Engineer: The target is a DUF4440 domain-containing protein from Trichinella, and the chain shown may be only one domain of it. Target sequence: MAVNDAEINEGWKLNFQAQPKLFPLEFSGLINKELREKLEKRIEDYSKQLISANWNSLDGFFYPTNAKVIFPDGKTVNSKEEIVNRLKKESEEKKHQVSYRVEEVVGCDDWAFTRGTFKIQLDKQELDHGKYIIVWRKYKDEYMIYNFIFNSSKSEAK
The starting design is a 72-residue minibinder. Starting sequence: DERERFKRALAEMGGDGDPEVRRILEAVGDVDDFLQRLAEALQEEDDSDPPAYEAVRRLAAALLEVMARLHR

Computed backbone of the complex, before any changes:
């Protein structure tokens, strides 16, 4: 990695995603298979609780203090109780299936982030899709959502 | 207090060469500001604009590093 980033990318096919100078490359030594698998399972479990409307269980995915979610409308919700209430309200308006895809995981001590995409479906018809970032913080040896930012790639819902 | 520690941690990181990241880091006053700016950057991305997406990745990595420094 310290390696010659230019050297690596010079041998690569032309591709925006292969461009050098990325912070994730500088953190590559912090990414491991175990962490990726753990966070992929956490996100999957989170989505299952959300879909099943298990609000008490969903509450347990957020870090106990100062957890924040920024919703696609740009509004920041700053308490675990308000976050769950907002998610509950949105779920009650429509019956949605939500899935998350993890594209990148980076860890740093008791912190990590996941970056990826999400998809919202109703009866197997896609209603929305977008991108997300979750910053995780360890609490009692379990990664909890500390910051959750997501947006819709369909701009009309803003 | 917390704002000063945050700004100090951010300053210690320095900016990288991405103009979008530098612009955001210069405007950030605290964690809440940083998160709002990251959300705006994510909102402005589309799938056909890789440089903007890379800026989001760099901002997320910067946030992670700041958090690690604040909580050592």
Where does it sit?

Analyst: Its third and fourth helices lie against the target's strands, with a loop between them. The target offers greasy side chains (Ile70, Val106, Trp111, Phe113, Ile133, Ile149), basic ones (Lys68, Lys131, Arg115, Arg137) and acidic ones (Glu103, Glu104). Phe23 sits on a neighboring loop. Every structure and outcome we discuss is computed; none has been measured.

Engineer: Start with binder Leu64, in helix 4, which packs against target Val106, Cys108, Trp111, Ala112 and Phe113. With p.Leu64Val, is predicted binding tightened or loosened?

Analyst: Loosened, by a wide margin in the prediction, so the starting design remains the best design so far. The model settles on no trustworthy pose, so new contacts can't be read. Valine is smaller, and probably fills this greasy spot less well.

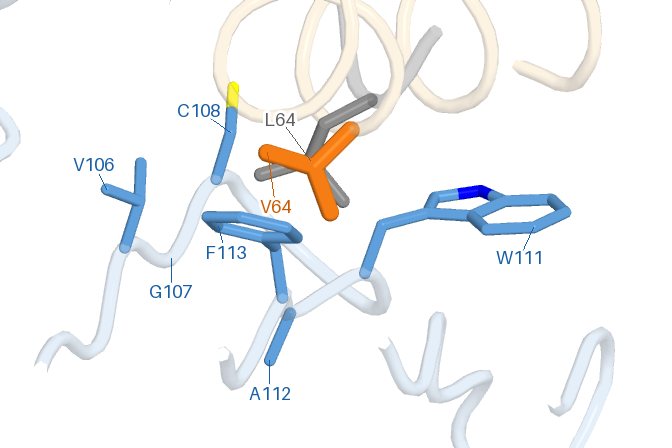
Close-up of p.Leu64Val, with the old side chain gray, the new one orange and target residues including Val106, Trp111 and Phe113 blue. Each close-up shows one of several predicted models, with close polar atoms joined by dashes; a bond that most other predictions lack is treated as absent in the text.

Engineer: Now a larger side chain at the same place, against the same target residues. Could I trouble you to assess whether p.Leu64Phe is predicted to make a better or a worse binder?

Analyst: A much worse one, by prediction, and it is set aside. Again the pose is unreliable. Phenylalanine is greasy too, so bulk or shape is the likelier problem.

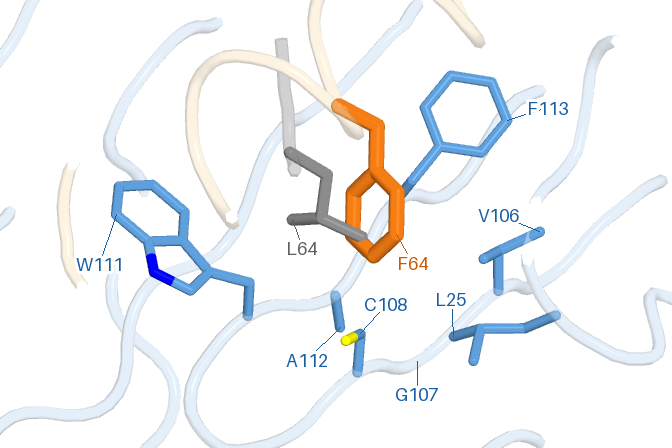
Close-up of p.Leu64Phe with target residues including Leu25, Val106, Trp111 and Phe113.

Engineer: Binder Pro50, in helix 4, has no steady contact with the target. Does p.Pro50Val make the modelled association less stable?

Analyst: Yes, far less stable in the prediction, and the best design so far is unchanged. No dependable pose emerges. The contacts don't explain the loss; proline's rigidity may matter to the binder's own shape.

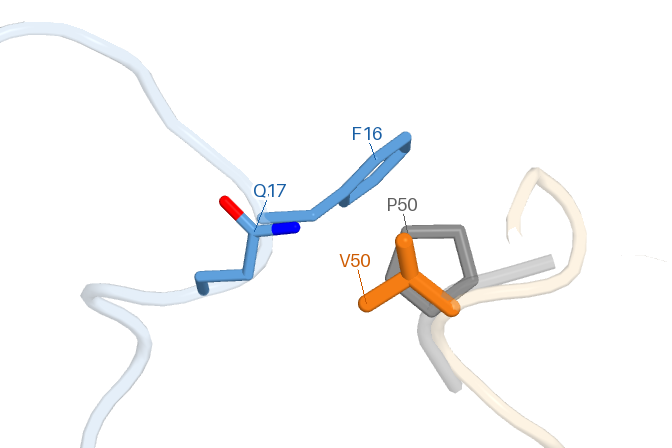
Close-up of p.Pro50Val, laid onto the earlier design's pose, with target residues Phe16 and Gln17.

Engineer: If we make p.Pro50Met instead, at that same contact-free position, do we lose predicted affinity?

Analyst: Yes, computed affinity falls steeply, and Pro50 stays. This pose can't be trusted either, and contacts again offer no explanation.

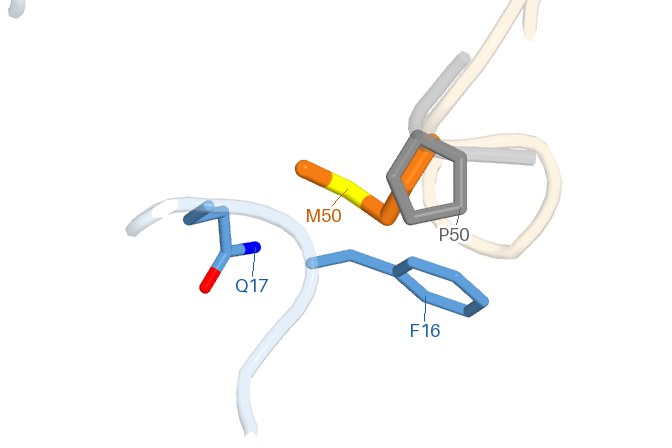
Close-up of p.Pro50Met, laid onto the earlier design's pose, with target residues Phe16 and Gln17.

Engineer: Binder Arg58, in helix 4, packs against target Lys21. With p.Arg58Glu, is predicted binding tightened or loosened?

Analyst: Loosened badly, according to the prediction, so Arg58 is kept. An acid beside a lysine might sound favorable, yet the model finds no convincing pose, and the contacts leave the result unexplained.

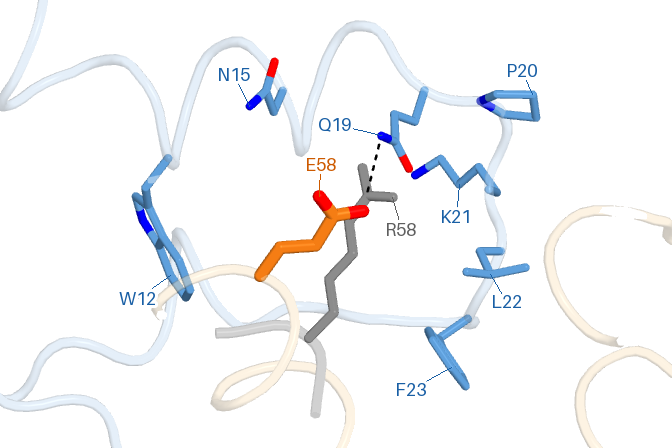
Close-up of p.Arg58Glu with target residues including Trp12, Lys21, Leu22 and Phe23.

Engineer: Next, a triple mutant: p.Asp16Phe + p.Arg57Trp + p.His71Asp. Loop residue Asp16 has no steady target contact. In helix 4, Arg57 forms a salt bridge with target Glu104 but sits near Arg115, while His71 packs on Trp111 and Arg137 and hydrogen-bonds to Arg137. Is this predicted to be a better or a worse binder?

Analyst: Far worse, as modelled, and none of the three is carried forward. The pose is too uncertain to read. Tryptophan can't replace arginine's charge opposite Glu104, which may contribute, but the mutations aren't separated.

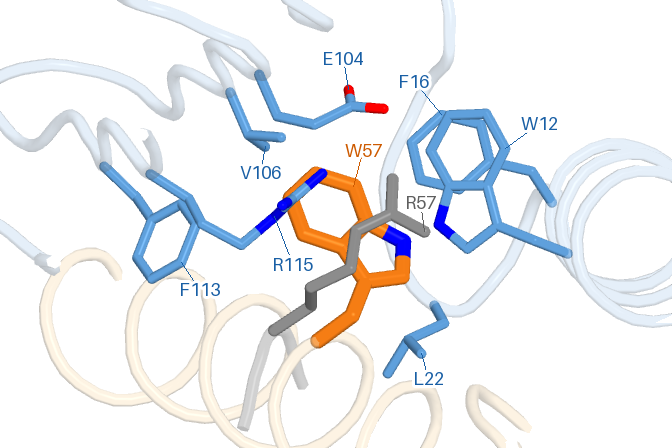
Close-up of p.Arg57Trp with target residues including Glu104, Phe113 and Arg115.

Engineer: Binder Ala62, in helix 4, makes no steady target contact. Does p.Ala62Thr make the predicted association less stable?

Analyst: No, it is predicted to become more stable. This mutant is now the best design so far. Thr62 only grazes target Phe23, while the pose shifts and Arg57 packs more closely on Glu104. So small a new contact doesn't fully account for the gain.

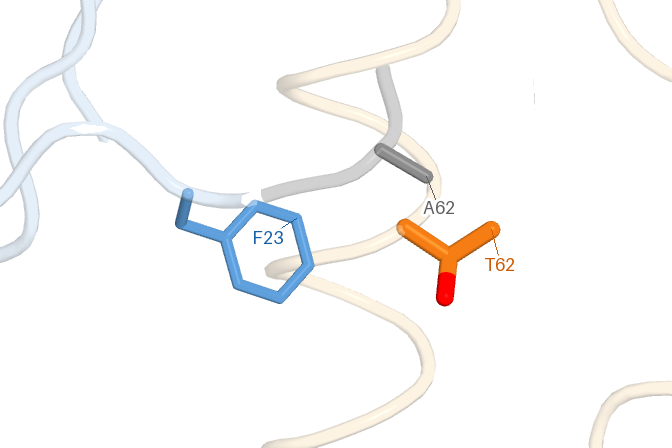
Close-up of p.Ala62Thr with target residue Phe23.

Engineer: Building on that, take p.Asp47Glu + p.Ala61Met + p.Met67Leu. Loop residue Asp47 has a salt bridge with target Lys131; in helix 4, Ala61 packs on Phe23 and Met67 on Trp111. Do we lose predicted affinity?

Analyst: No, we gain a great deal of it in the prediction, and all three mutations are carried forward. Met61 now packs on Val106 and Phe113, and Leu67 touches Trp111 and Tyr146. Glu47 gives up the salt bridge and sits near Glu103, a like charge. Added greasy contact may outweigh that, though no single mutation can take the credit. Tyr53 also gains a hydrogen bond to Glu103.

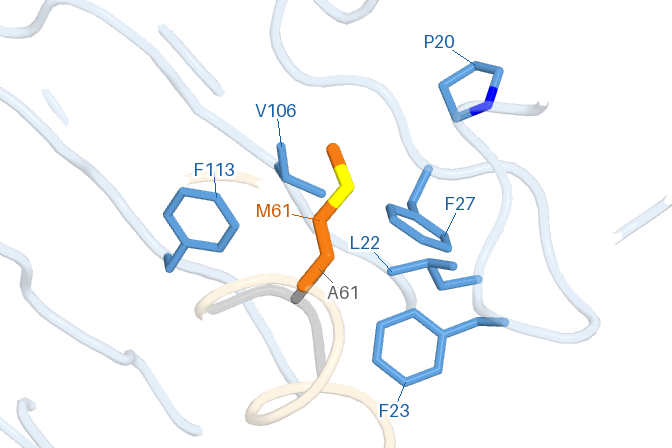
Close-up of p.Ala61Met with target residues including Phe23, Val106 and Phe113.

Engineer: Binder Leu38, in helix 3, packs on target Ile133 and Ile149. With p.Leu38Phe, is predicted binding tightened or loosened?

Analyst: Much loosened, the prediction says, so Leu38 stays. Phe38 reaches Trp12, Phe113 and Ile133 but leaves Ile149. The pose shifts, and Tyr53 loses its hydrogen bonds to Glu103 and Arg115. The bulkier ring may be what disturbs the fit.

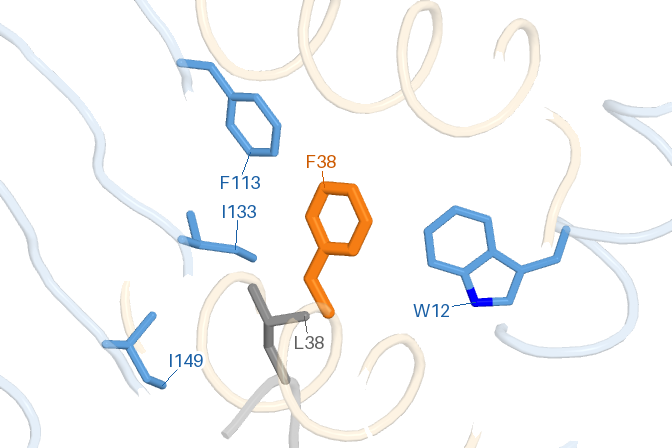
Close-up of p.Leu38Phe with target residues Trp12, Phe113, Ile133 and Ile149.

Engineer: Leu67, now packed on target Trp111 and Tyr146, could go aromatic. Is p.Leu67Trp predicted to give a better or a worse binder?

Analyst: A far worse binder, on the model's evidence, and Leu67 remains. No firm pose results, perhaps because tryptophan is too large here.

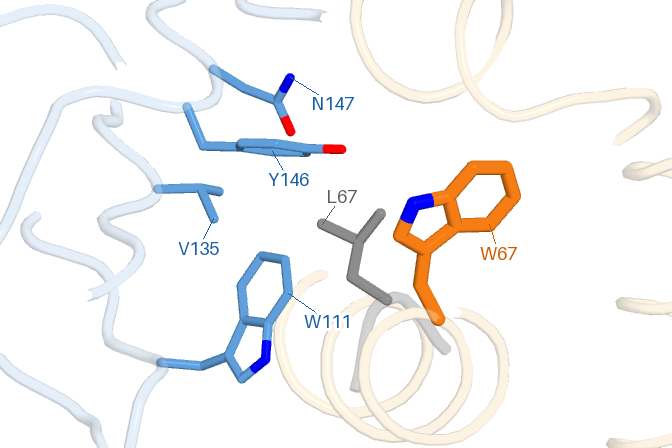
Close-up of p.Leu67Trp, laid onto the earlier design's pose, with target residues Trp111, Val135, Tyr146 and Asn147.

Engineer: Consider p.Glu65Asp + p.Leu67Phe + p.Ala68Leu, all in helix 4. Glu65 packs on target Leu22 and Phe23, Leu67 on Trp111 and Tyr146, and Ala68 on Phe23 and Trp111. Is the predicted association less stable?

Analyst: Yes, it is predicted to be less stable, and the best design so far holds. Asp65 has no steady contact, which fits its shorter side chain. Phe67 adds Val135 and Asn147, and Leu68 reaches Phe27, Cys108 and Asp109, yet Tyr53 loses its bond to Glu103. More contact doesn't rescue the mutant, and the responsible mutation can't be isolated.

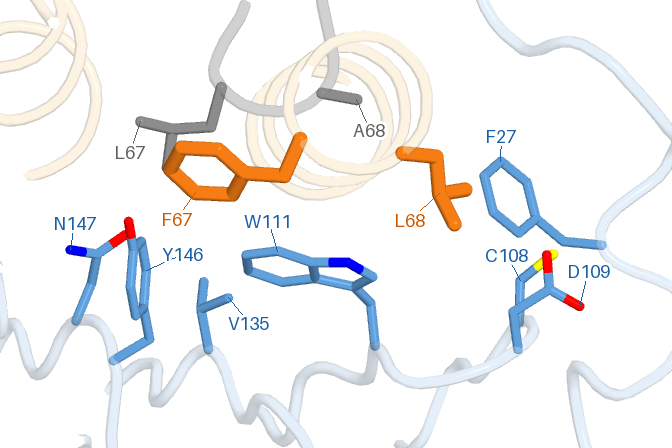
Close-up of p.Leu67Phe + p.Ala68Leu with target residues including Phe27, Trp111, Tyr146 and Asn147.

Engineer: Then p.Ala39Met + p.Tyr53Trp + p.Leu67Tyr. In helix 3, Ala39 packs on target Ile70. In helix 4, Tyr53 hydrogen-bonds to Glu103, packs on Arg115 and bonds to it through its backbone, while Leu67 packs on Trp111 and Tyr146. Do we lose predicted affinity?

Analyst: Yes, computed affinity falls, and none of these is kept. Met39 moves to Ile149, Phe150 and Asn151. Tyr67 gains a hydrogen bond to Asn147, but Trp53 keeps only its packing on Arg115. Losing Tyr53's polar bonds may hurt, though the three changes came together.

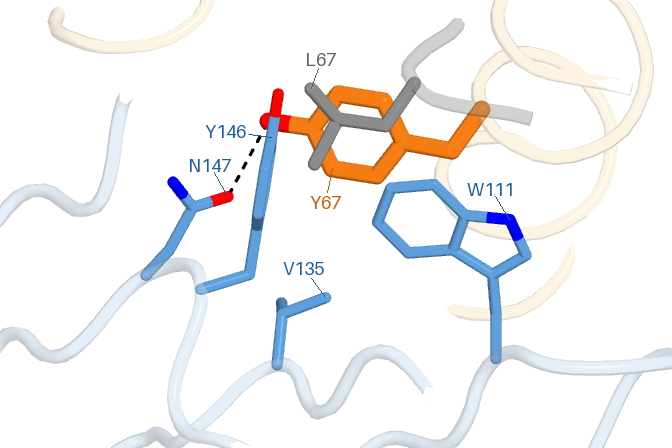
Close-up of p.Leu67Tyr with target residues Trp111, Val135, Tyr146 and Asn147.

Engineer: What about p.Gln43Asp + p.Glu45Thr + p.Tyr53His? Gln43, in helix 3, bonds to target Lys131 through its backbone. Loop residue Glu45 does the same, packs on Lys131 and has a salt bridge with Arg115. Tyr53's contacts are as before. Is predicted binding tightened or loosened?

Analyst: Loosened heavily, in the model's view, and the mutant is dropped. Both backbone bonds to Lys131 survive, but uncharged Thr45 can't form the salt bridge. His53 bonds to Arg115, not Glu103. Lost charge pairing is a plausible factor, not an isolated one.

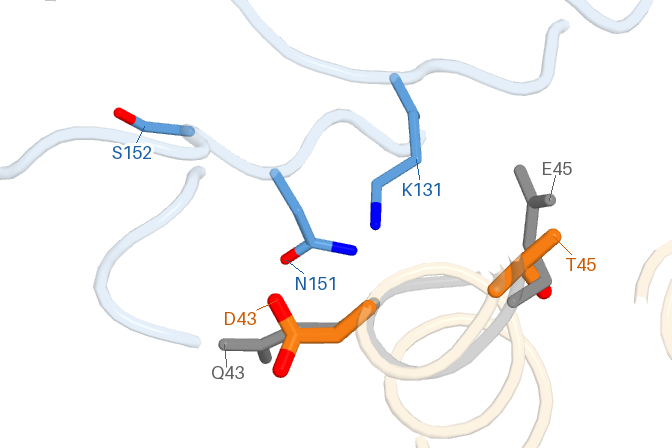
Close-up of p.Gln43Asp + p.Glu45Thr, with the old binder laid onto the new pose and target residues Lys131, Asn151 and Ser152.

Engineer: Now p.Leu38Met + p.Ala39Val + p.Glu65Lys. Leu38 packs on target Ile133 and Ile149, Ala39 on Ile70, and Glu65 on Leu22 and Phe23. Is this predicted to be a better or a worse binder?

Analyst: Much worse, by prediction, so all three original residues stay. Met38 turns to Trp12, Phe113 and Ile133; Val39 to Lys131, Tyr132, Ile149 and Asn151; Lys65 has only a slight contact with Cys108. Gln36 also loses its hydrogen bonds to Gly74 and Thr76. The shifted pose may cost more than the new packing returns, but the mutations can't be told apart.

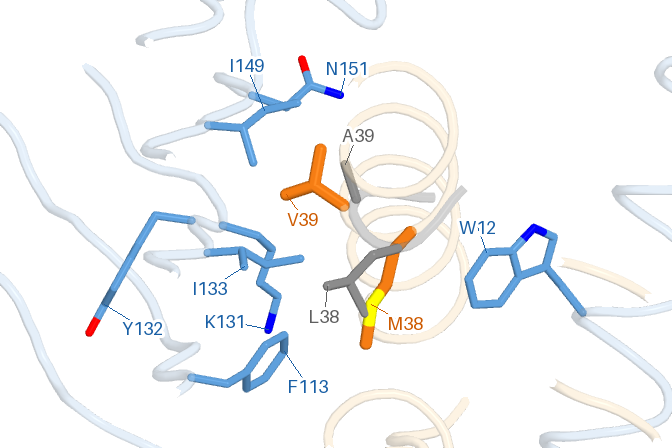
Close-up of p.Leu38Met + p.Ala39Val, with the old binder laid onto the new pose and target residues including Trp12, Phe113, Ile133 and Ile149.

Engineer: Back to Leu64, which now packs on target Phe23, Val106, Trp111 and Ala112. Does p.Leu64Trp make the predicted association less stable?

Analyst: Yes, drastically less stable as computed, and Leu64 is retained. The pose is not credible. Tryptophan's size is the likely difficulty.

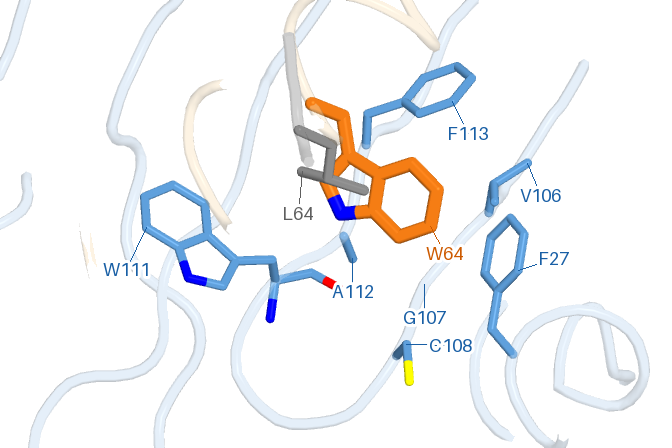
Close-up of p.Leu64Trp with target residues including Phe27, Val106, Trp111 and Phe113.

Engineer: And Arg58, which in the best design so far has only a faint contact with target Gln17. If we make p.Arg58Phe, do we lose predicted affinity?

Analyst: Yes, affinity is predicted to fall, and Arg58 stays. Phe58 packs on Trp12, Phe16, Leu22 and Phe23, but the pose shifts and Tyr53 loses its bond to Glu103. That rearrangement may offset the added greasy contact.

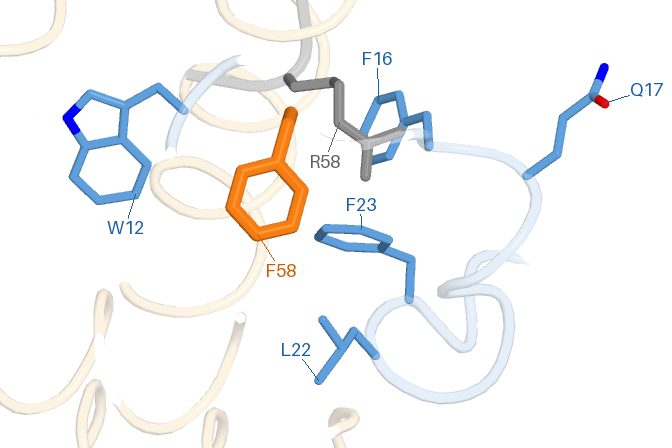
Close-up of p.Arg58Phe with target residues Trp12, Phe16, Gln17, Leu22 and Phe23.

Engineer: Which design finishes as the best?

Analyst: The one carrying p.Asp47Glu + p.Ala61Met + p.Ala62Thr + p.Met67Leu, predicted to bind far better than the start. Final sequence: DERERFKRALAEMGGDGDPEVRRILEAVGDVDDFLQRLAEALQEEDESDPPAYEAVRRLAMTLLEVLARLHR

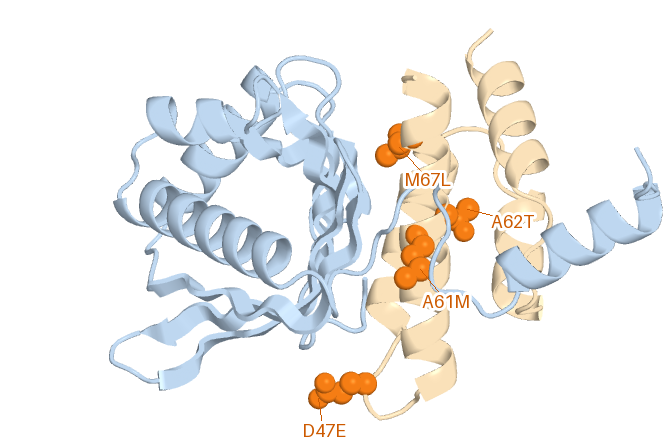
The whole final complex, with the target pale blue, the binder pale orange and the side chains that differ from the start as orange spheres.

Engineer: So what does this target want from a binder?

Analyst: The predictions favor a greasy core of moderate size. Leucine at 64 is the clearest case: valine, phenylalanine and tryptophan all fare far worse there. Leucine also looks best at 38, and at 67 it sits well against Trp111 and Tyr146. Tryptophan at 67 fails alone; phenylalanine and tyrosine fail only in company, so the case against them is weaker. Met61 belongs to a successful group, against Val106 and Phe113.

Around that core, charge and polarity appear to matter. Glu45 pairs with Arg115, Arg57 with Glu104 and Asp32 with Lys68, while Tyr53 bonds to Glu103 and Gln36 to Gly74 and Thr76. Mutants that change 45, 53 or 57 all do worse, but always alongside other mutations. Small Ala39 and acidic Glu65 are also best left alone, with the same doubt.

Avoid judging a position by its contacts alone. Pro50 touches nothing steadily, yet neither replacement is tolerated in the predictions, and Arg58 resists both an acid and a greasy ring. Avoid, too, counting new contacts as a gain when the pose shifts and established bonds disappear.